# Fitting a helical minibinder to a HIRAN protein

This site on the HIRAN protein of Rhodothermus marinus poses a problem of fit. Leucine, valine, methionine and tryptophan side chains form an uneven nonpolar surface across a helix, strands and loops, and a binder has to cover it while accommodating the polar groups nearby.

Target sequence: MFTRRAFLKTLVALGLWPGVTDSGRRARSVVLLETWVAGFRYHQGPRVQHRLRVGQPLVLRREPANPYDDRAIALYTGDGVKLGYVPRVDNSVLATMLDQGVPLKAVITDVACEAPPWERVRFRIKMAWGG

Starting binder, 66 residues: QPPPRPLSPEERAAALREAVADARAALALLGDDPDLRRLVARRVFDNYDYRINMPFSEFLELVREQ

Computed backbone of the complex, before any changes:
């Protein structure tokens, strides 16, 4: 099954389209994943969804002791509200990167409060370097 | 939206040098996992898309050269 490779290739195209307002800045980051929060309905997100904003940073927290998935990566707001997880089908490379100490940044890219829970909060994870 | 206008040879050479430097800087943050390294190098390459006119395999060889 090669679904993961096709998915990863698609993410690059979506995250790197230059807008006309890009003032020629060289990109110092790459998008690794853009998808929806998994399990959103089963955590604290619905109680706070009205305050979630596009561009809001998320905290990635590894859960290596998770009994259902030792590659689990939980998603939290900066003030500690658990929103859910990186989808299991997408998490293995990212879990490896986090375990190696690679600095990853996550942000909300869409909030659709009227959408089904599996399509309510979209996020993007990128790797940044230099400075 | 029209495509960006063609780069001069000098601009293309500068973009390639920048892309190779960016890839090397990003890879310096990674361990030895070859699949992870290839993925990240690919992402950097794709940031430069139309500005460097070469196959990814050739780009990757340039990144590996010292």
């Amino acid at each position: 099954m090669f679904t993961r490779r096709a998915f990863l290739k698609t993410l690059v195209a979506l995250g790197l389209w230059p807008g006309v307002t890009d003032s020629g800045r060289r990109a110092r980051s790459v998008v690794l994943l853009e998808t929806w929060v998994a399990g959103f309905r089963y955590h604290q997100g619905p109680r706070v969804q009205h305050r979630l904003r596009v561009g809001q940073p998320l905290v990635l927290r590894r859960e290596p002791a998770n009994p259902y998935d030792d590659r689990a990566i939980a998603l939290y707001t900066g003030d500690g509200v658990k929103l859910g997880y990186v989808p299991r089908v997408d998490n293995s490379v990212l879990a490896t990167m986090l375990d190696q100490g690679v600095p990853l940044k996550a942000v909300i890219t869409d909030v659709a409060c009227e959408a089904p829970p599996w399509e309510r909060v979209r996020f993007r994870i990128k790797m940044a370097w230099g400075g | 939206q029209p495509p960006p206008r063609p780069l001069s040879p000098e601009e293309r050479a500068a973009a390639l040098r920048e892309a190779v430097a960016d890839a090397r800087a990003a890879l310096a943050l990674l361990g030895d996992d070859p699949d992870l390294r290839r993925l990240v190098a690919r992402r950097v390459f794709d940031n430069y898309d139309y500005r460097i006119n070469m196959p990814f395999s050739e780009f990757l060889e340039l990144v590996r050269e010292q």

All structures and effects on binding described here are computed predictions, not measurements. Each step makes one mutation in the working design, meaning the best binder so far, and is judged against it.

## The tryptophan patch and neighboring strands

In step 1, A26F sharply lowers predicted binding. A26, in binder helix 1, rests against target M127 and W129, whereas the variant cannot be placed reliably on the target. A phenyl ring may need more room than this spot offers.

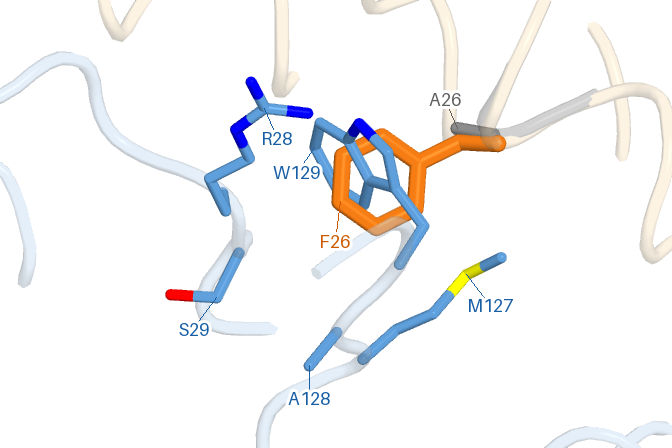
A26F overlaid on the earlier pose near target M127 and W129, with the old side chain gray, the new one orange and target residues blue. These views use one predicted model apiece and draw its polar contacts as dashes; only those that persist from model to model count as bonds in the text.

In step 2, L29R, within the binding region of helix 1, disfavors binding in the model. L29 also lies on target M127 and W129, and no dependable bound arrangement emerges with arginine. A charged group is probably a poor substitute for leucine on this nonpolar patch.

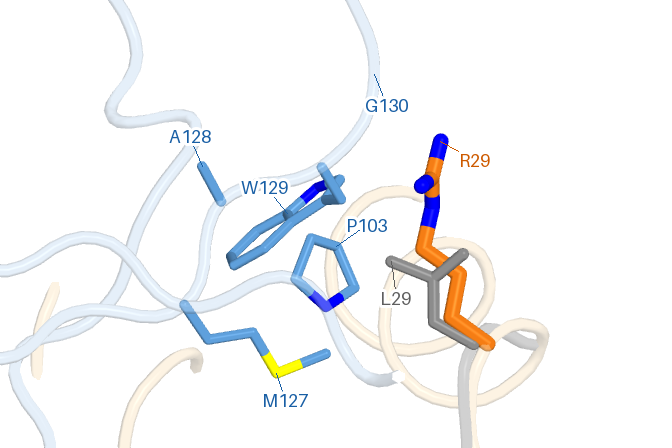
L29R overlaid on the earlier pose near target M127 and W129.

The A26L variant of step 3 is predicted to bind far less strongly. Alanine's fit against target M127 and W129 again gives way to an uncertain placement, suggesting that the difficulty is bulk, whether aromatic or aliphatic.

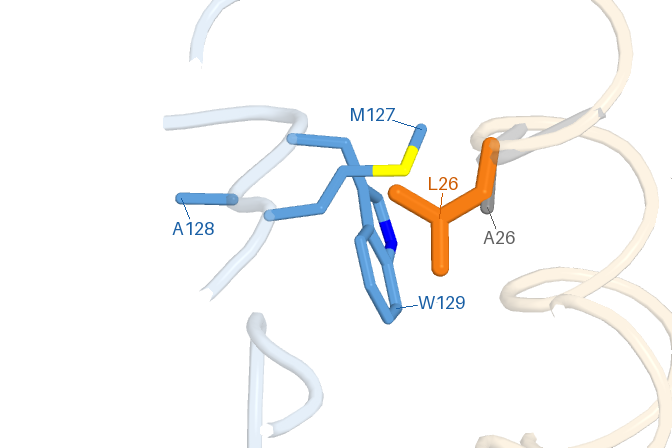
A26L overlaid on the earlier pose near target M127, A128 and W129.

Step 4, R43Y, reads as a loss for predicted binding. R43, in helix 2, leans on target L32, perhaps with a flexibility that tyrosine lacks. The variant's position is too uncertain to confirm this.

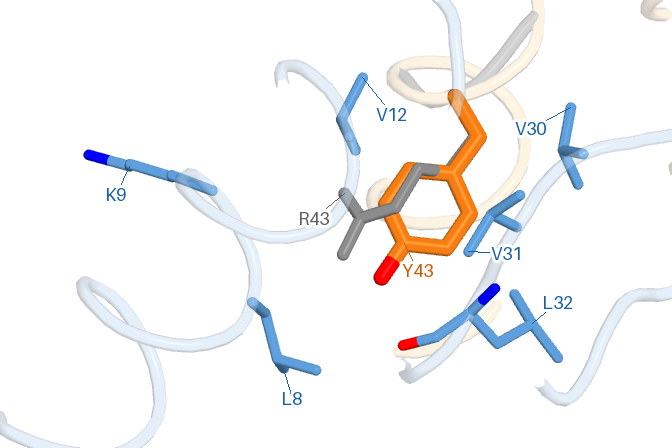
R43Y overlaid on the earlier pose near target V30, V31 and L32.

Put simply, D22Y in step 5 is expected to make the binder hold less tightly. D22, in helix 1, touches target W129. Tyrosine could in principle stack on tryptophan, but the variant yields no trustworthy complex, leaving the cause open.

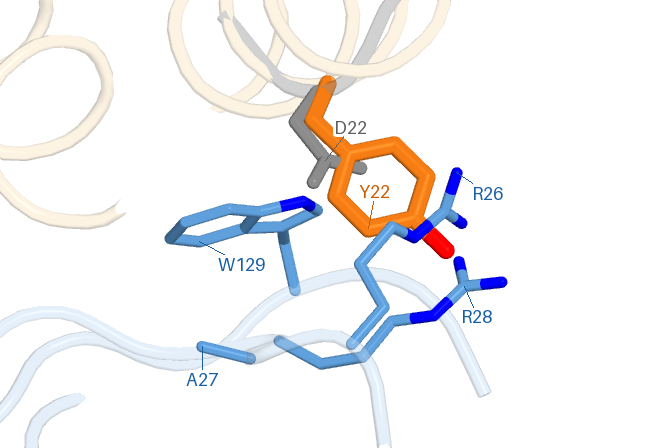
D22Y overlaid on the earlier pose near target R26 and W129.

## The target helix and the nonpolar center

In step 6, L36V greatly raises predicted binding. L36, in helix 2, contacts target M97, while valine meets V93, T96 and M97. The binder shifts, and its D33 also reaches target T96. The shorter, β-branched side chain plausibly lets the two helices nest more closely. L36V enters the working design.

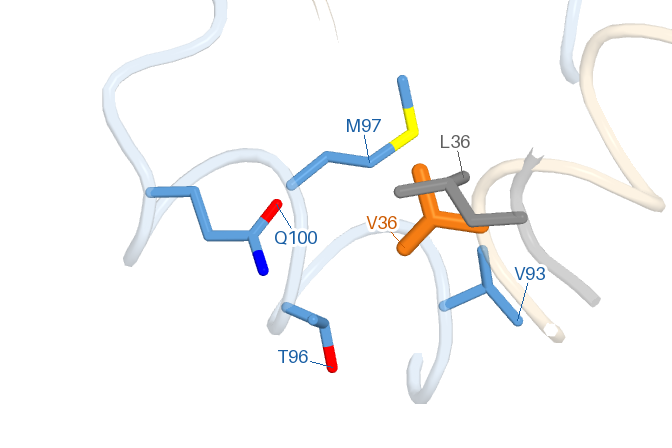
L36V with target V93, T96, M97 and Q100.

In step 7, L39I, one turn further along helix 2, disfavors modelled binding. Both side chains touch target V93, but the binder moves, gaining a hydrogen bond from its G31 backbone to target Q100 and losing the contact between its R43 and target L32. The exchange appears to be a poor one.

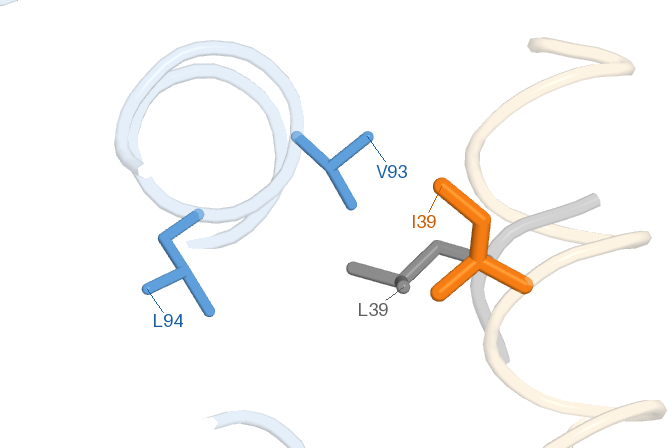
L39I with target V93 and L94.

The A26Y variant of step 8 is expected to bind much less strongly. Alanine now touches only target W129, while tyrosine adds S29, V30 and M127 and hydrogen bonds to the V30 backbone. However, binder D22 loses target W129, and binder V40 loses target M127. As with phenylalanine and leucine, bulk seems to disturb the surrounding fit.

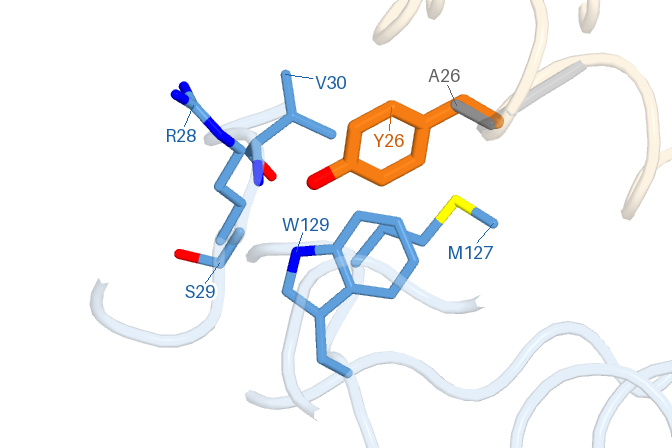
A26Y with target S29, V30, M127 and W129, the old binder overlaid on the new pose.

Step 9, L39M, amounts to little change in predicted binding. Methionine keeps leucine's contact with target V93 and extends to L32, so merely reaching that strand is apparently not enough. The working design keeps leucine.

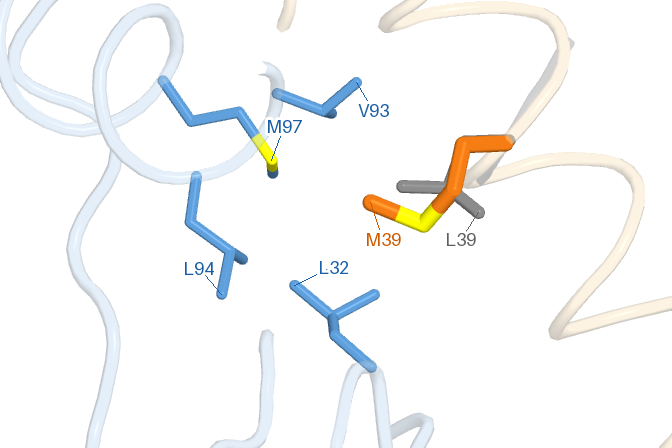
L39M with target L32 and V93, the old binder overlaid on the new pose.

In short, L30I in step 10 loosens the binder's modelled hold. From the loop between helices 1 and 2, either isomer contacts target V102 and M127. The unchanged partners do not explain the loss.

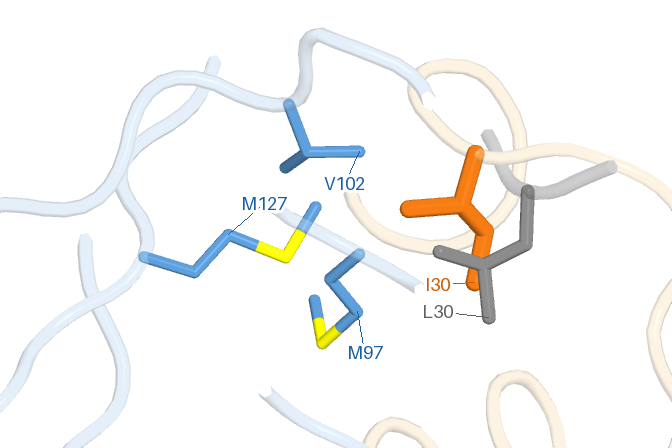
L30I with target M97, V102 and M127.

In step 11, V40K greatly lowers computed binding. V40, in helix 2, sits against target M97 and M127. With lysine the binder docks differently, and K40 forms a salt bridge with target E119. The cost of burying a charge against methionines probably drives it from its former arrangement.

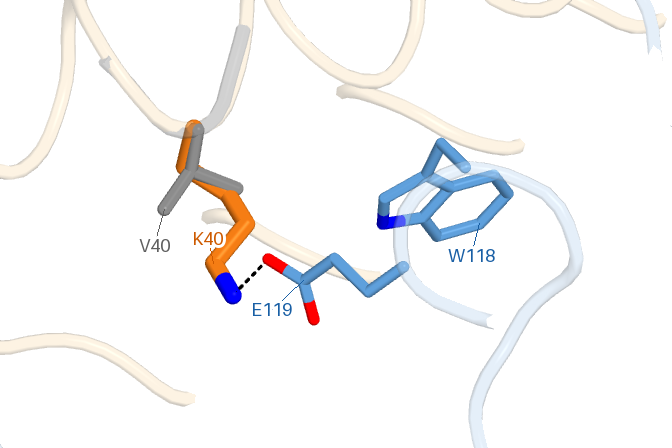
V40K with target W118 and E119, the old binder overlaid on the new pose.

In step 12, D35E, at the margin of the binding region in helix 2, has a neutral predicted influence. Both acids only graze target V93, so the extra methylene seems to add nothing. D35 is retained.

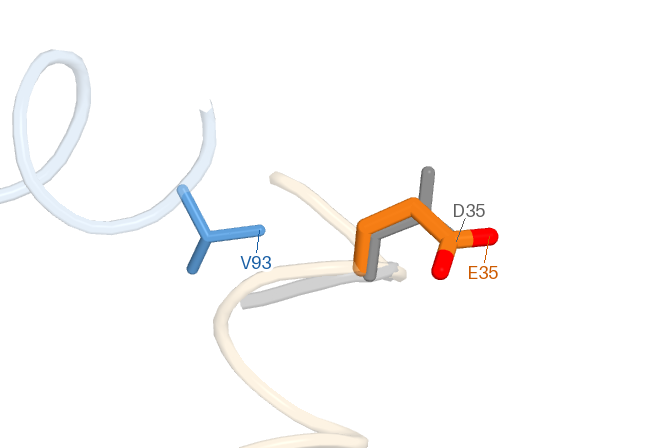
D35E with target V93, the old binder overlaid on the new pose.

The L39Y variant of step 13 is predicted to bind more strongly. Tyrosine preserves the contact with target V93, lies against L32 and hydrogen bonds to the L32 backbone, although the binder shifts and its D33 leaves target T96. Since methionine reaches the same residues without benefit, the hydrogen bond or the rigid ring is the likely advantage. L39Y joins L36V in the working design.

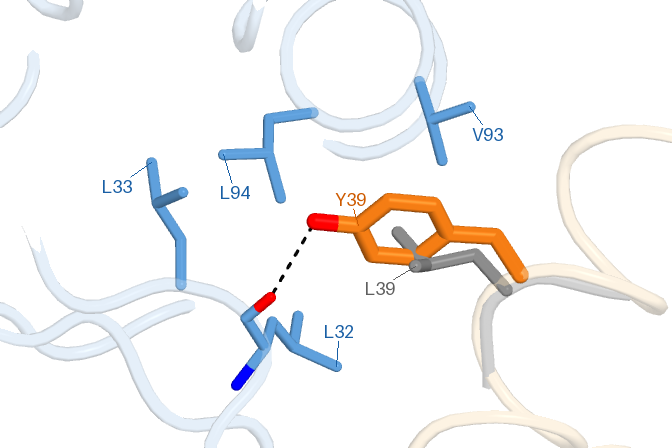
L39Y with target L32, L33, V93 and L94.

## The rim of the interface

Step 14, E18A, registers as a gain for computed binding. E18, in helix 1, only brushes target R26, whereas alanine settles against G24. The binder shifts so that its E11 meets target S23, and its A21 contacts target R26 and forms a backbone hydrogen bond to it. A small side chain may let the helix approach this target loop. E18A is carried forward.

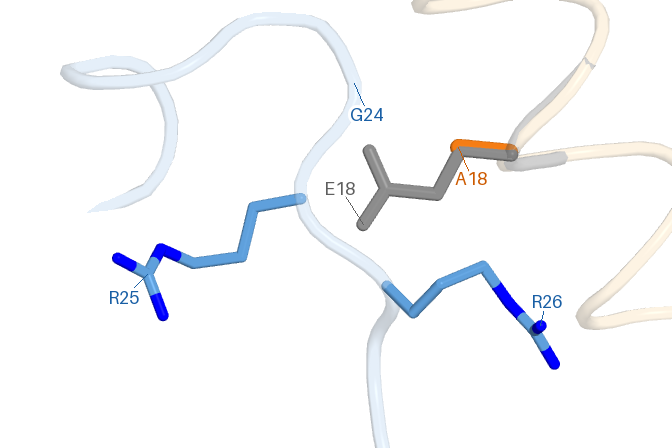
E18A with target G24, R25 and R26, the old binder overlaid on the new pose.

In plain terms, R12V in step 15 weakens the predicted grip. Neither residue at this helix 1 position touches the target consistently, but the binder moves, losing its contacts with target S23 and G24 and the hydrogen bond from its A21 to target R26. The effect looks indirect, possibly reflecting valine's low helix propensity.

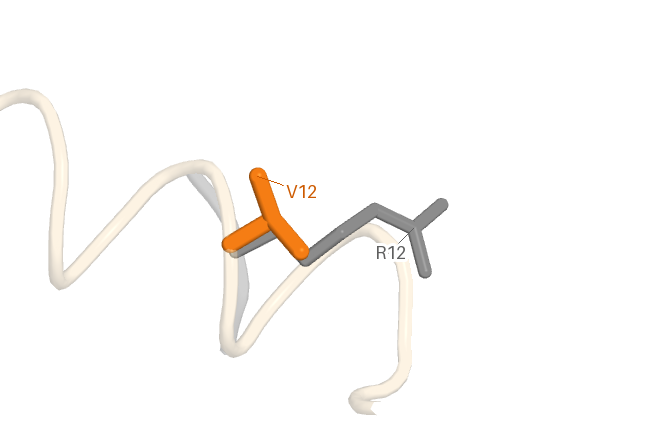
R12V, the old binder overlaid on the new pose, with no target residue close enough to draw.

In step 16, R42L keeps predicted binding steady. The binder shifts, but neither side chain at this helix 2 position has a stable partner on the target, which may explain the tolerance. R42 stays.

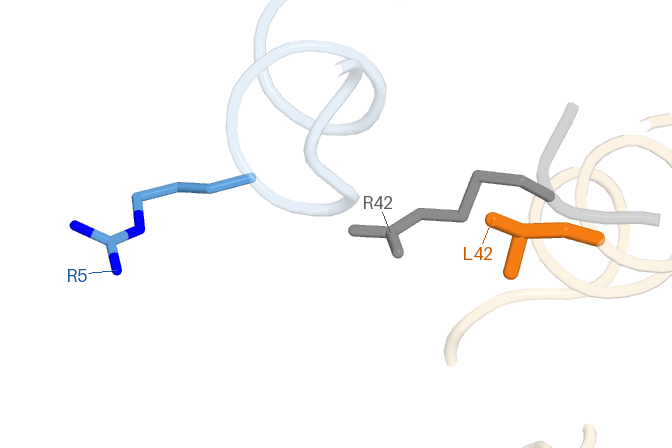
R42L with target R5.

In step 17, R12E has a neutral influence on modelled binding. Unlike the unengaged arginine, glutamate forms a salt bridge with target R4 and touches L8. Binder L16 and M54 gain contacts with target V12 and R5, respectively, while binder V44 loses target W129. These changes may offset one another, and the mutation is not adopted.

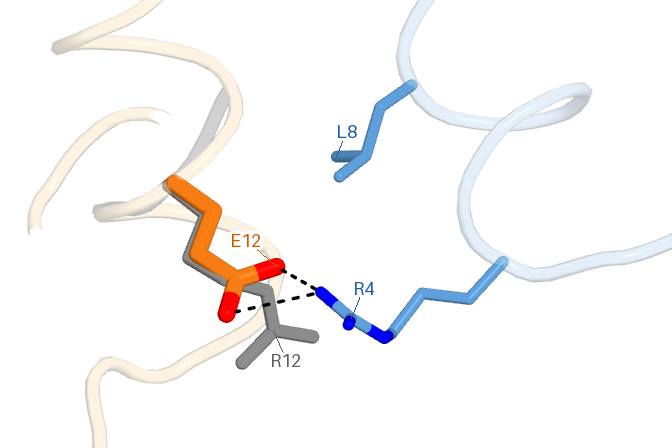
R12E with target R4 and L8, the old binder overlaid on the new pose.

## The contact between helices

The V36T variant of step 18 is expected to bind about as strongly. Threonine keeps valine's contacts with target V93 and M97 but not T96, and a shift brings binder A15 to target S23 and binder A26 to target M127. The two side chains are similar in shape, which suggests that compactness matters more here than being wholly nonpolar. Valine remains.

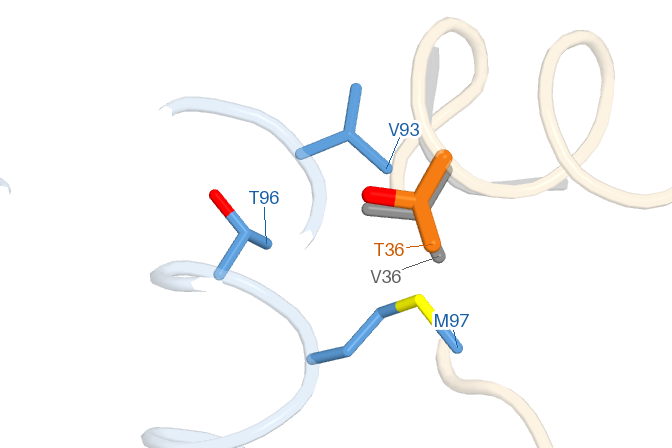
V36T with target V93, T96 and M97.

## The whole interface

The best design overall is E18A/L36V/L39Y. It is predicted to bind far better than the starting binder, and its interface is modelled with confidence.

Final sequence: QPPPRPLSPEERAAALRAAVADARAALALLGDDPDVRRYVARRVFDNYDYRINMPFSEFLELVREQ

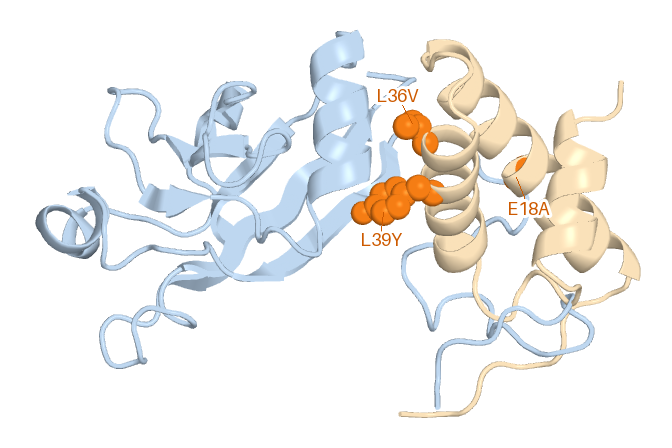
The final complex, with the target pale blue, the binder pale orange and the E18A/L36V/L39Y side chains as orange spheres.

The predictions favor a close nonpolar core, with binder A26, L29, L30 and V40 covering target M97, V102, M127 and W129. They prefer alanine at binder position 26, leucine at 29 and 30, valine at 40, and a compact valine or threonine at 36 against the target helix. Around this core they favor binder Y39 and R43, which both hydrogen bond to the target L32 backbone, D22, which pairs with target R26, and a small residue at 18 beside the target loop.

The same predictions argue against bulk at binder position 26, positive charge at 29 or 40, isoleucine at 30 or 39, tyrosine at 22 or 43, and valine at 12. Additional contacts alone do not ensure a predicted gain, and this surface appears to reward side chains sized to let both binder helices settle against it.